# Sequence changes in a minibinder against a Bacillaceae helix-turn-helix protein

The target is a helix-turn-helix domain containing protein from Bacillaceae.

Target sequence: MKTSKLMDPTRKRKEVVIVLEELDFTWDKSEIKEFVRLWKEGTSIWDLSKTFQRPQVEIALLIMDQEIKGRIKPRKIGLG

Starting binder: SEAMRRLTDESMSLIAQIREQLKKFPPEGKAVRKITFIVNLTHTYLKIKEAKGEDPNFDFLAIIRDFMKQILAALRAAAS

Folding the sequences together gives this model.
């Protein structure tokens, strides 16, 4: 009654899900102001990621959020 | 373009598949809430672009698409 519960596949499901908890979607207001400024200057997602020390996925999510909110305009990709 | 259409279609398919997999997990989990945020934000972004007749930013969407592929694989592994 004890070992089967400890070896439940649910534990492995929770471990995989927990890995995503390291993502941080919160931004300081000052960081958002600096991001908007750098966006207007055409700063690449690579340089944005390095500047804020955030994974590119967090930068891409911020871009989409700020565009949806009307705080930045779409721009042609600096890399492509 | 064909590449943009394929990327957009794949992204929408991944969103649907991730949402289906998420039904197998407690909705109040931190990782589940983060995954839900990612797919909801991306879906909203794509719907707004479609409604305006505008293309999504290819590189940003490609980054999110690749991340969603990893999320789906992790969810499927956890659900197995």
């Amino acid at each position: 009654m004890k070992t089967s519960k400890l070896m439940d596949p649910t534990r492995k499901r929770k471990e995989v899900v927990i890995v995503l908890e390291e993502l941080d979607f919160t931004w300081d207001k000052s960081e958002i102001k600096e991001f908007v400024r750098l966006w207007k200057e055409g700063t690449s997602i690579w340089d944005l990621s390095k500047t804020f020390q955030r994974p590119q996925v967090e930068i891409a999510l911020l871009i989409m959020d700020q565009e949806i909110k009307g705080r930045i305009k779409p721009r042609k990709i600096g890399l492509g | 373009s064909e590449a943009m259409r394929r990327l957009t279609d794949e992204s929408m398919s991944l969103i649907a598949q991730i949402r289906e997999q998420l039904k197998k997990f407690p909705p109040e989990g931190k990782a589940v809430r983060k995954i839900t945020f990612i797919v909801n934000l991306t879906h909203t972004y794509l719907k707004i672009k479609e409604a305006k007749g505008e293309d999504p930013n290819f590189d940003f969407l490609a980054i999110i698409r690749d991340f969603m592929k990893q999320i789906l694989a992790a969810l499927r592994a956890a659900a197995s």

The structures and the changes in binding described here are all computed predictions, with no measurement behind them.

1. The first mutant is A79Q, at the end of binder helix 3, where the backbone of Ala79 hydrogen-bonds to target Arg13. The change is predicted to be tolerated, and the starting binder remains the working design. Gln79 finds no lasting partner, and binder Ile71 loses touch with target Leu20, so neither lost contact seems essential.

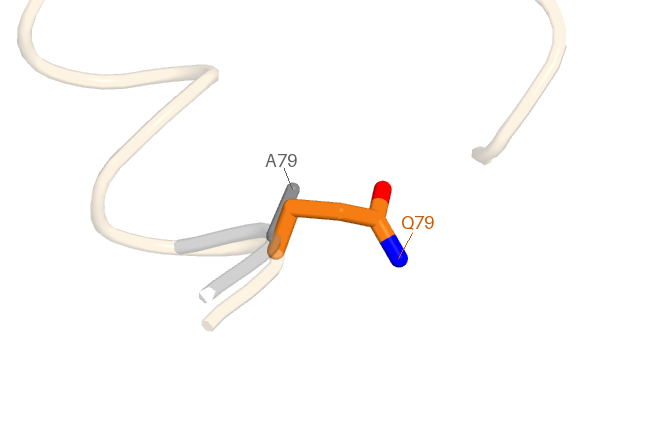
A79Q, with the old binder laid onto the new pose, the old side chain gray and the new one orange; target residues, blue in close-ups, are too distant to appear. Throughout, dashed lines are the polar contacts of just the one model drawn; a bond that most other predictions lack is treated as absent in the text.

2. K30R changes a helix 2 lysine that rests against target Glu21. The predicted effect is neutral, and Lys30 stays. Arg30 forms a salt bridge with Glu21, while binder Ile71 again leaves target Leu20. Competition from water may limit what the ion pair is worth.

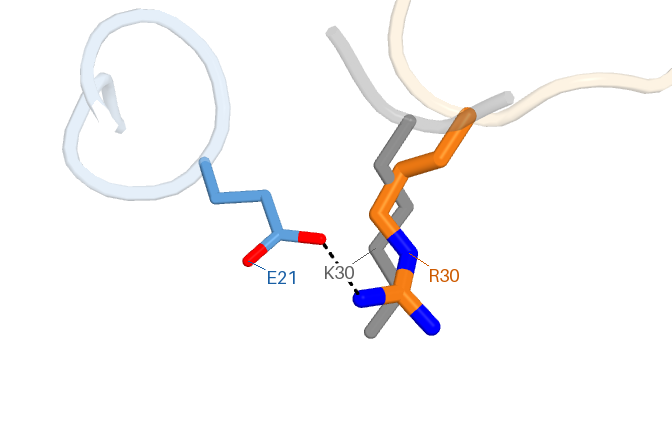
K30R beside target Glu21.

3. A79Y puts an aromatic ring at the position whose backbone bonds to target Arg13. It is predicted to be tolerated, without benefit. Tyr79 makes no stable contact, and binder Ala78 comes away from Arg13. This end of the helix probably contributes little.

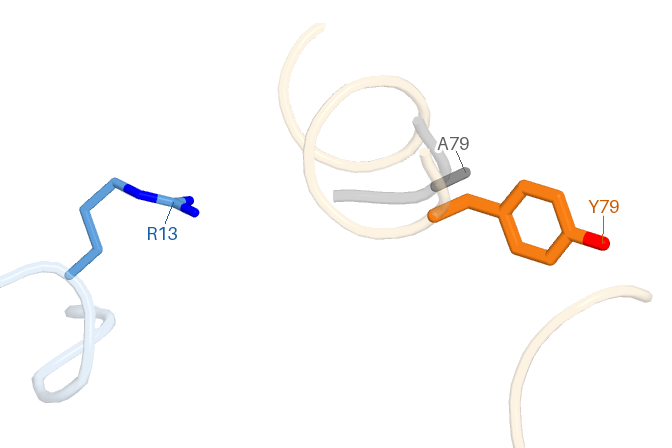
A79Y with target Arg13.

4. This mutant combines T44D and F67W. In helix 2, Thr44 touches target Ile68; in helix 3, Phe67 lies against target Leu20, Leu23 and Val57. The pair is predicted to be damaging and is dropped. The binder cannot be placed reliably, so its new contacts are unknown. A charge beside Ile68 or an oversized ring could be responsible, but the two effects cannot be separated.

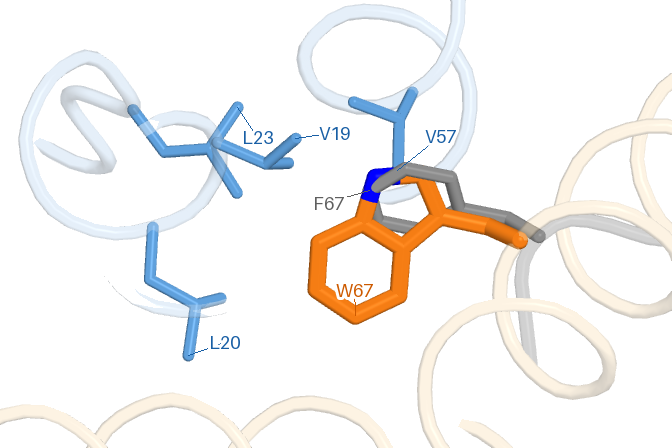
F67W with target Val19, Leu20, Leu23 and Val57.

5. F67E replaces the same ring, on target Leu20, Leu23 and Val57, with an acid. The prediction is that this is tolerated, leaving the working design as it is. Glu67 keeps only the Val57 contact, which suggests that the ring matters less than its hydrophobic surroundings imply.

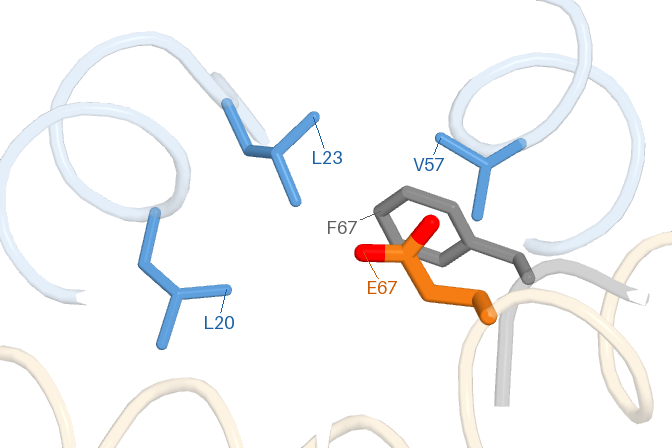
F67E with target Leu20, Leu23 and Val57.

6. I64F enlarges a helix 3 residue seated against target Ala60, Leu61 and Met64. This change is predicted to be damaging, and Ile64 is retained. No dependable model of the complex emerges; most likely the rigid ring is too large for the space between the helices.

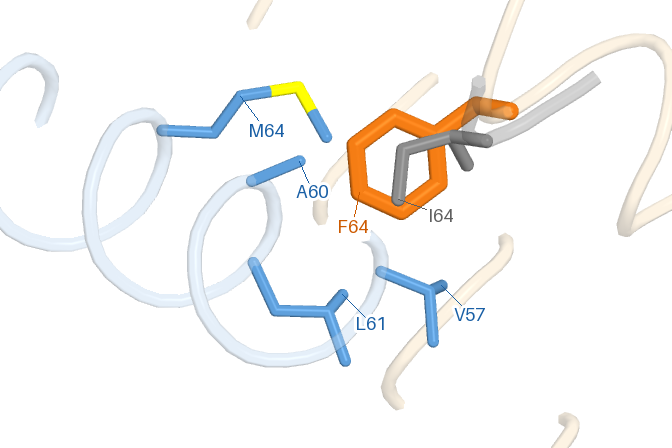
I64F with target Val57, Ala60, Leu61 and Met64.

7. D59N removes the charge from an aspartate early in helix 3 that touches target Ile77. It is predicted to be advantageous, and this mutant becomes the working design. Asn59 only grazes target Gly78; binder Phe67 gains target Val19, and binder Ile71 loses target Leu20. These contacts do not readily explain the gain, though a neutral amide may be easier than a carboxylate to shield from water.

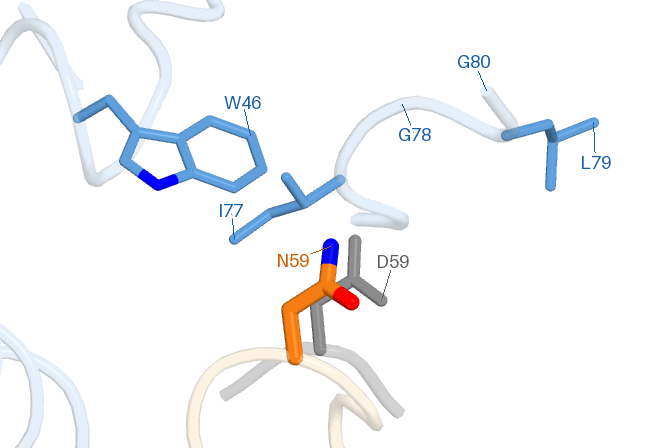
D59N with target Trp46, Ile77, Gly78, Leu79 and Gly80.

8. I64K puts lysine where the isoleucine meets target Ala60, Leu61 and Met64. The mutant is predicted to be severely damaging and is discarded. Its position on the target is uncertain, but burying a long, charged side chain in this nonpolar patch would plausibly be very costly.

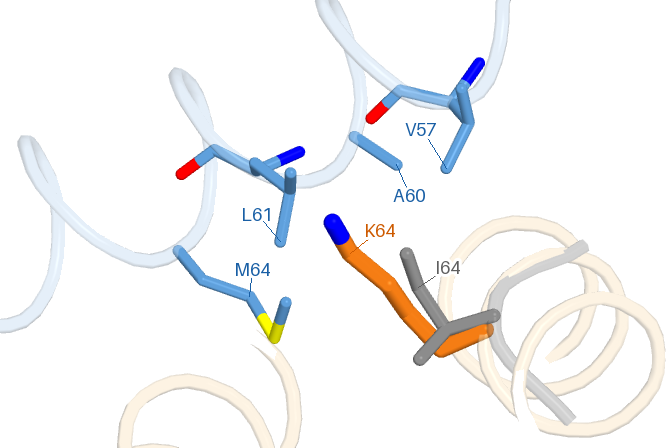
I64K laid onto the earlier design's pose, with target Val57, Ala60, Leu61 and Met64.

9. F67L trims the ring that now covers target Val19, Leu20, Leu23 and Val57. Predicted binding is about the same, so Phe67 stays. Like glutamate, leucine reaches only Val57, another sign that the wider packing here is dispensable.

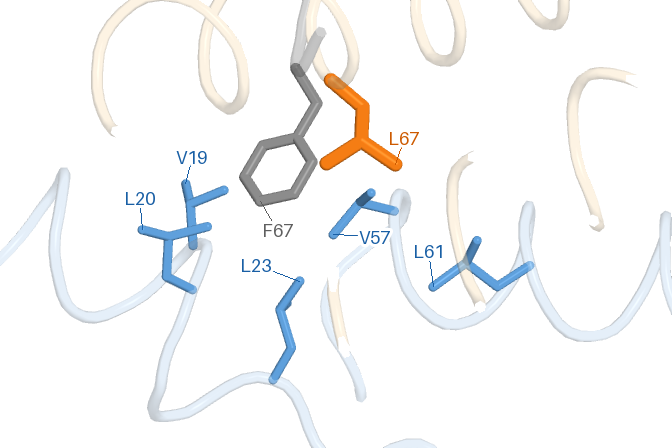
F67L with target Val19, Leu20, Leu23, Val57 and Leu61.

10. A74Q lengthens a helix 3 alanine that sits against target Val16. It is predicted to be tolerated and is not carried forward. Gln74 merely brushes target Val17 and Leu20, apparently trading one minor contact for others.

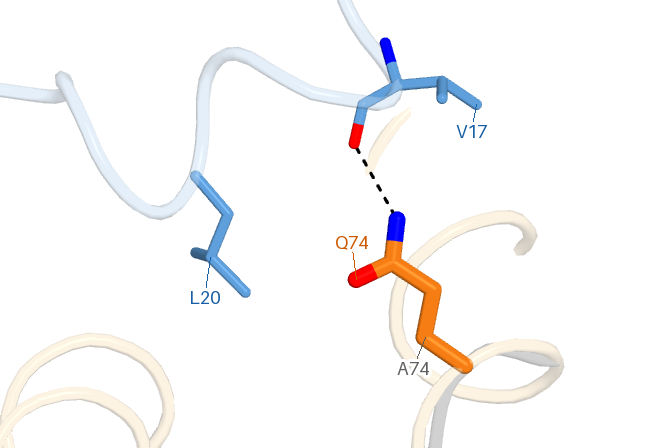
A74Q, with the old binder laid onto the new pose, near target Val17 and Leu20.

11. K34A shortens a helix 2 lysine that hydrogen-bonds to the target backbone at Leu20 and Leu23 and leans on target Phe25. The prediction is that this is damaging, and the lysine is kept. Ala34 still touches Phe25 but makes neither hydrogen bond, which probably accounts for the loss.

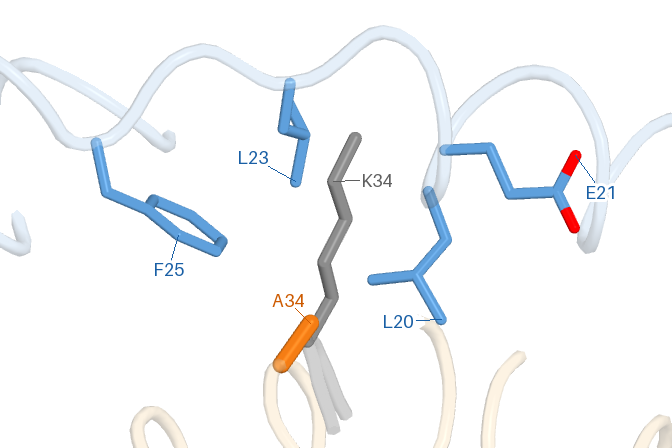
K34A with target Leu20, Glu21, Leu23 and Phe25.

12. N57V falls in the binder loop before helix 3, where Asn57 lightly contacts target Arg75 and Ile77. Valine is predicted to be damaging and is not adopted. It has no persistent contact with the target. Losing such faint contacts is a thin explanation; a β-branched residue may also suit the loop's conformation less well.

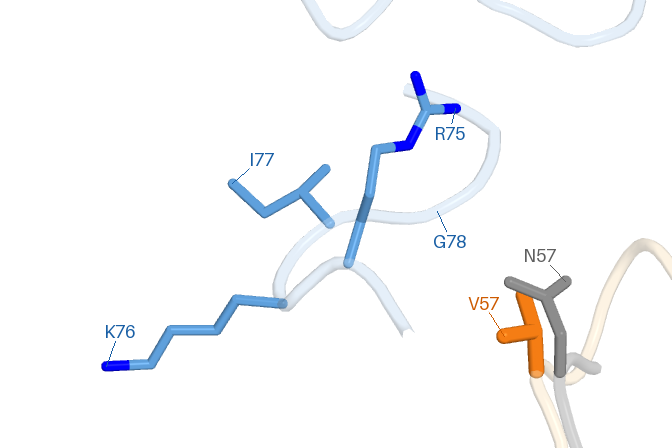
N57V with target Arg75, Lys76, Ile77 and Gly78.

13. A31W places a large ring at a helix 2 position with no regular target partner. Its effect is predicted to be neutral, and Ala31 remains. Trp31 also fails to engage the target, so the extra bulk presumably lies in solvent.

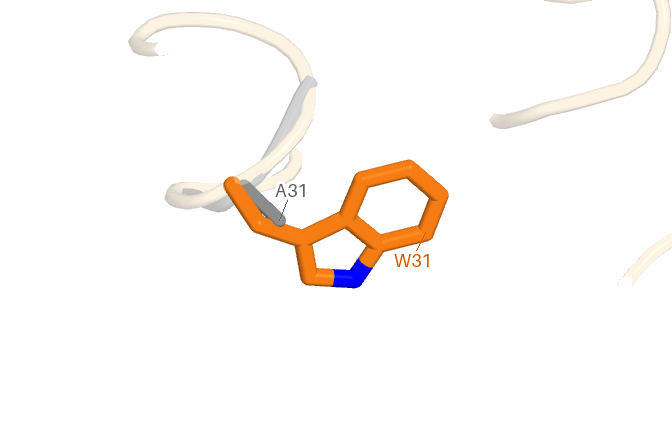
A31W, with the old binder laid onto the new pose and no target residue near enough to draw.

14. I35A and I64V shrink two isoleucines together: Ile35 in helix 2, on target Leu20, and Ile64, on target Ala60, Leu61 and Met64. The combination is predicted to be advantageous, and both changes join D59N in the working design. Ala35 scarcely reaches Leu20, which binder Ile71 now touches again, while Val64 keeps Leu61 and Met64. Less bulk may let the helices settle more comfortably, although neither change can be credited alone.

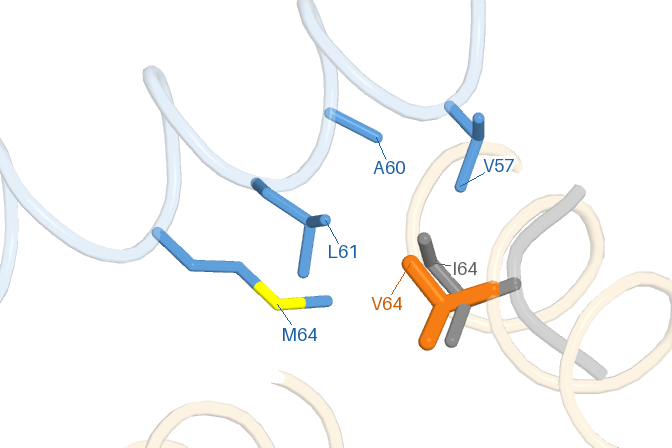
I64V with target Val57, Ala60, Leu61 and Met64.

15. K34M and L41F both lie in helix 2. Lys34 now hydrogen-bonds to the target backbone at Leu20, Glu21 and Leu23 and rests on Leu20 and Phe25; binder Leu41 touches target Leu61 and Asp65. Together the changes are predicted to be damaging, and neither is kept. Met34 lies against target Leu20, Leu23 and Phe25 without hydrogen bonds, and Phe41 adds target Met64. Binder Lys30 and Phe37 gain contacts, but binder Ile38 and Thr44 lose target Leu61 and Ile68, respectively. The missing hydrogen bonds are a likely cause, as with K34A, though the larger residue at 41 may contribute.

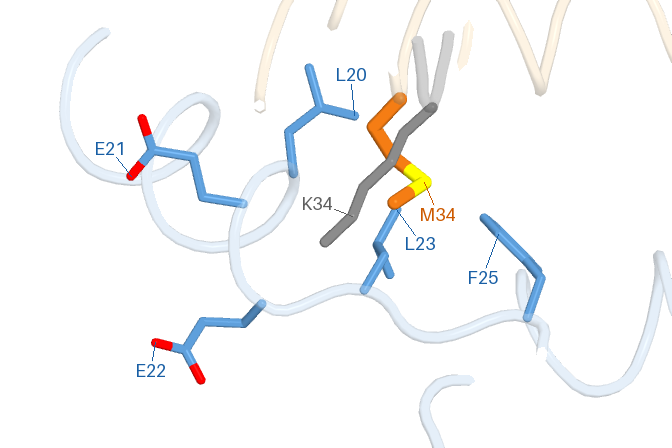
K34M with target Leu20, Glu21, Glu22, Leu23 and Phe25.

16. F60A removes a helix 3 ring that lies against target Trp39, Ile45 and Ile63. This is predicted to be strongly advantageous, and the change enters the working design. Binder Ala60 touches the target's Ala60 and Ile63. Binder Lys30 and Ala31 now meet target Glu21, binder Thr42 reaches target Met64, and binder Glu54 is no longer near the like-charged target Glu67. Binder Lys34 gives up its hydrogen bond to target Leu20. Such widespread shifts suggest that the ring was holding the binder away from a better fit.

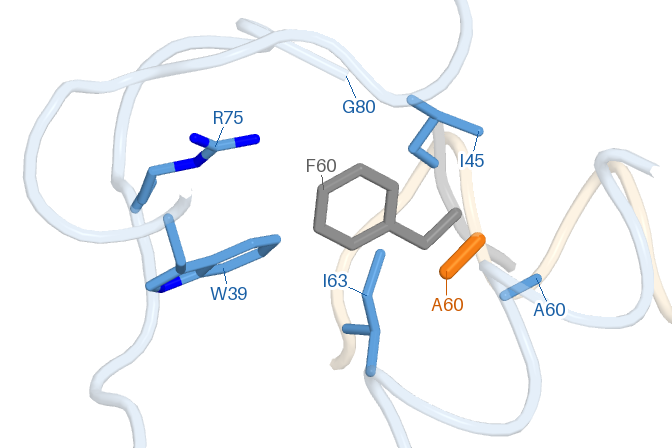
F60A with target Trp39, Ile45, Ala60, Ile63, Arg75 and Gly80.

The best design overall carries I35A, D59N, F60A and I64V. It is predicted to bind far better than the starting binder, and its interface is modelled with confidence.

Final binder: SEAMRRLTDESMSLIAQIREQLKKFPPEGKAVRKATFIVNLTHTYLKIKEAKGEDPNFNALAIVRDFMKQILAALRAAAS

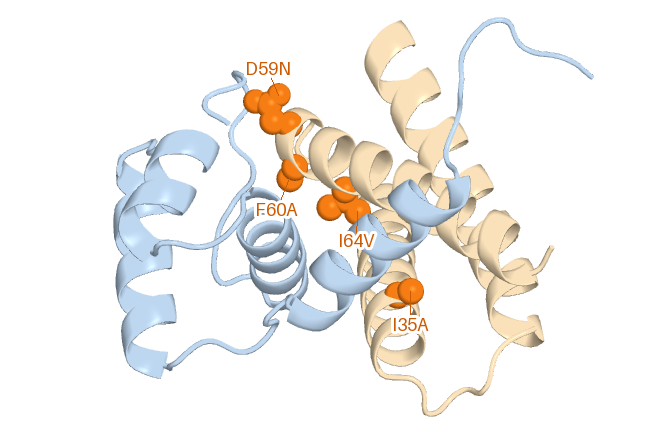
The final complex, with the target pale blue, the binder pale orange and the side chains that differ from the start as orange spheres.

The predictions favor two binder helices fitted closely against a largely hydrophobic target surface. From helix 2, Phe37, Ile38, Leu41, Tyr45 and Ile48 cover target Phe25, Leu61, Met64 and Ile68, and binder Lys49 pairs with target Glu67, although none of these binder residues is varied alone. Binder position 34 does best with lysine, which can hydrogen-bond to the target backbone at Glu21 and Leu23.

On helix 3, the predictions favor small nonpolar residues around Ile63: alanine at 60, facing target Ala60 and Ile63, and valine at 64, facing target Leu61 and Met64, the valine tested only alongside alanine at 35. Asparagine is preferred to aspartate at binder position 59 and to valine at loop position 57, while positions 30, 31, 67, 74 and 79 accept the single changes tried without gain. The things to avoid are an aromatic ring at 60 or 64, lysine at 64, loss of the Lys34 amine, and Asp44 combined with Trp67.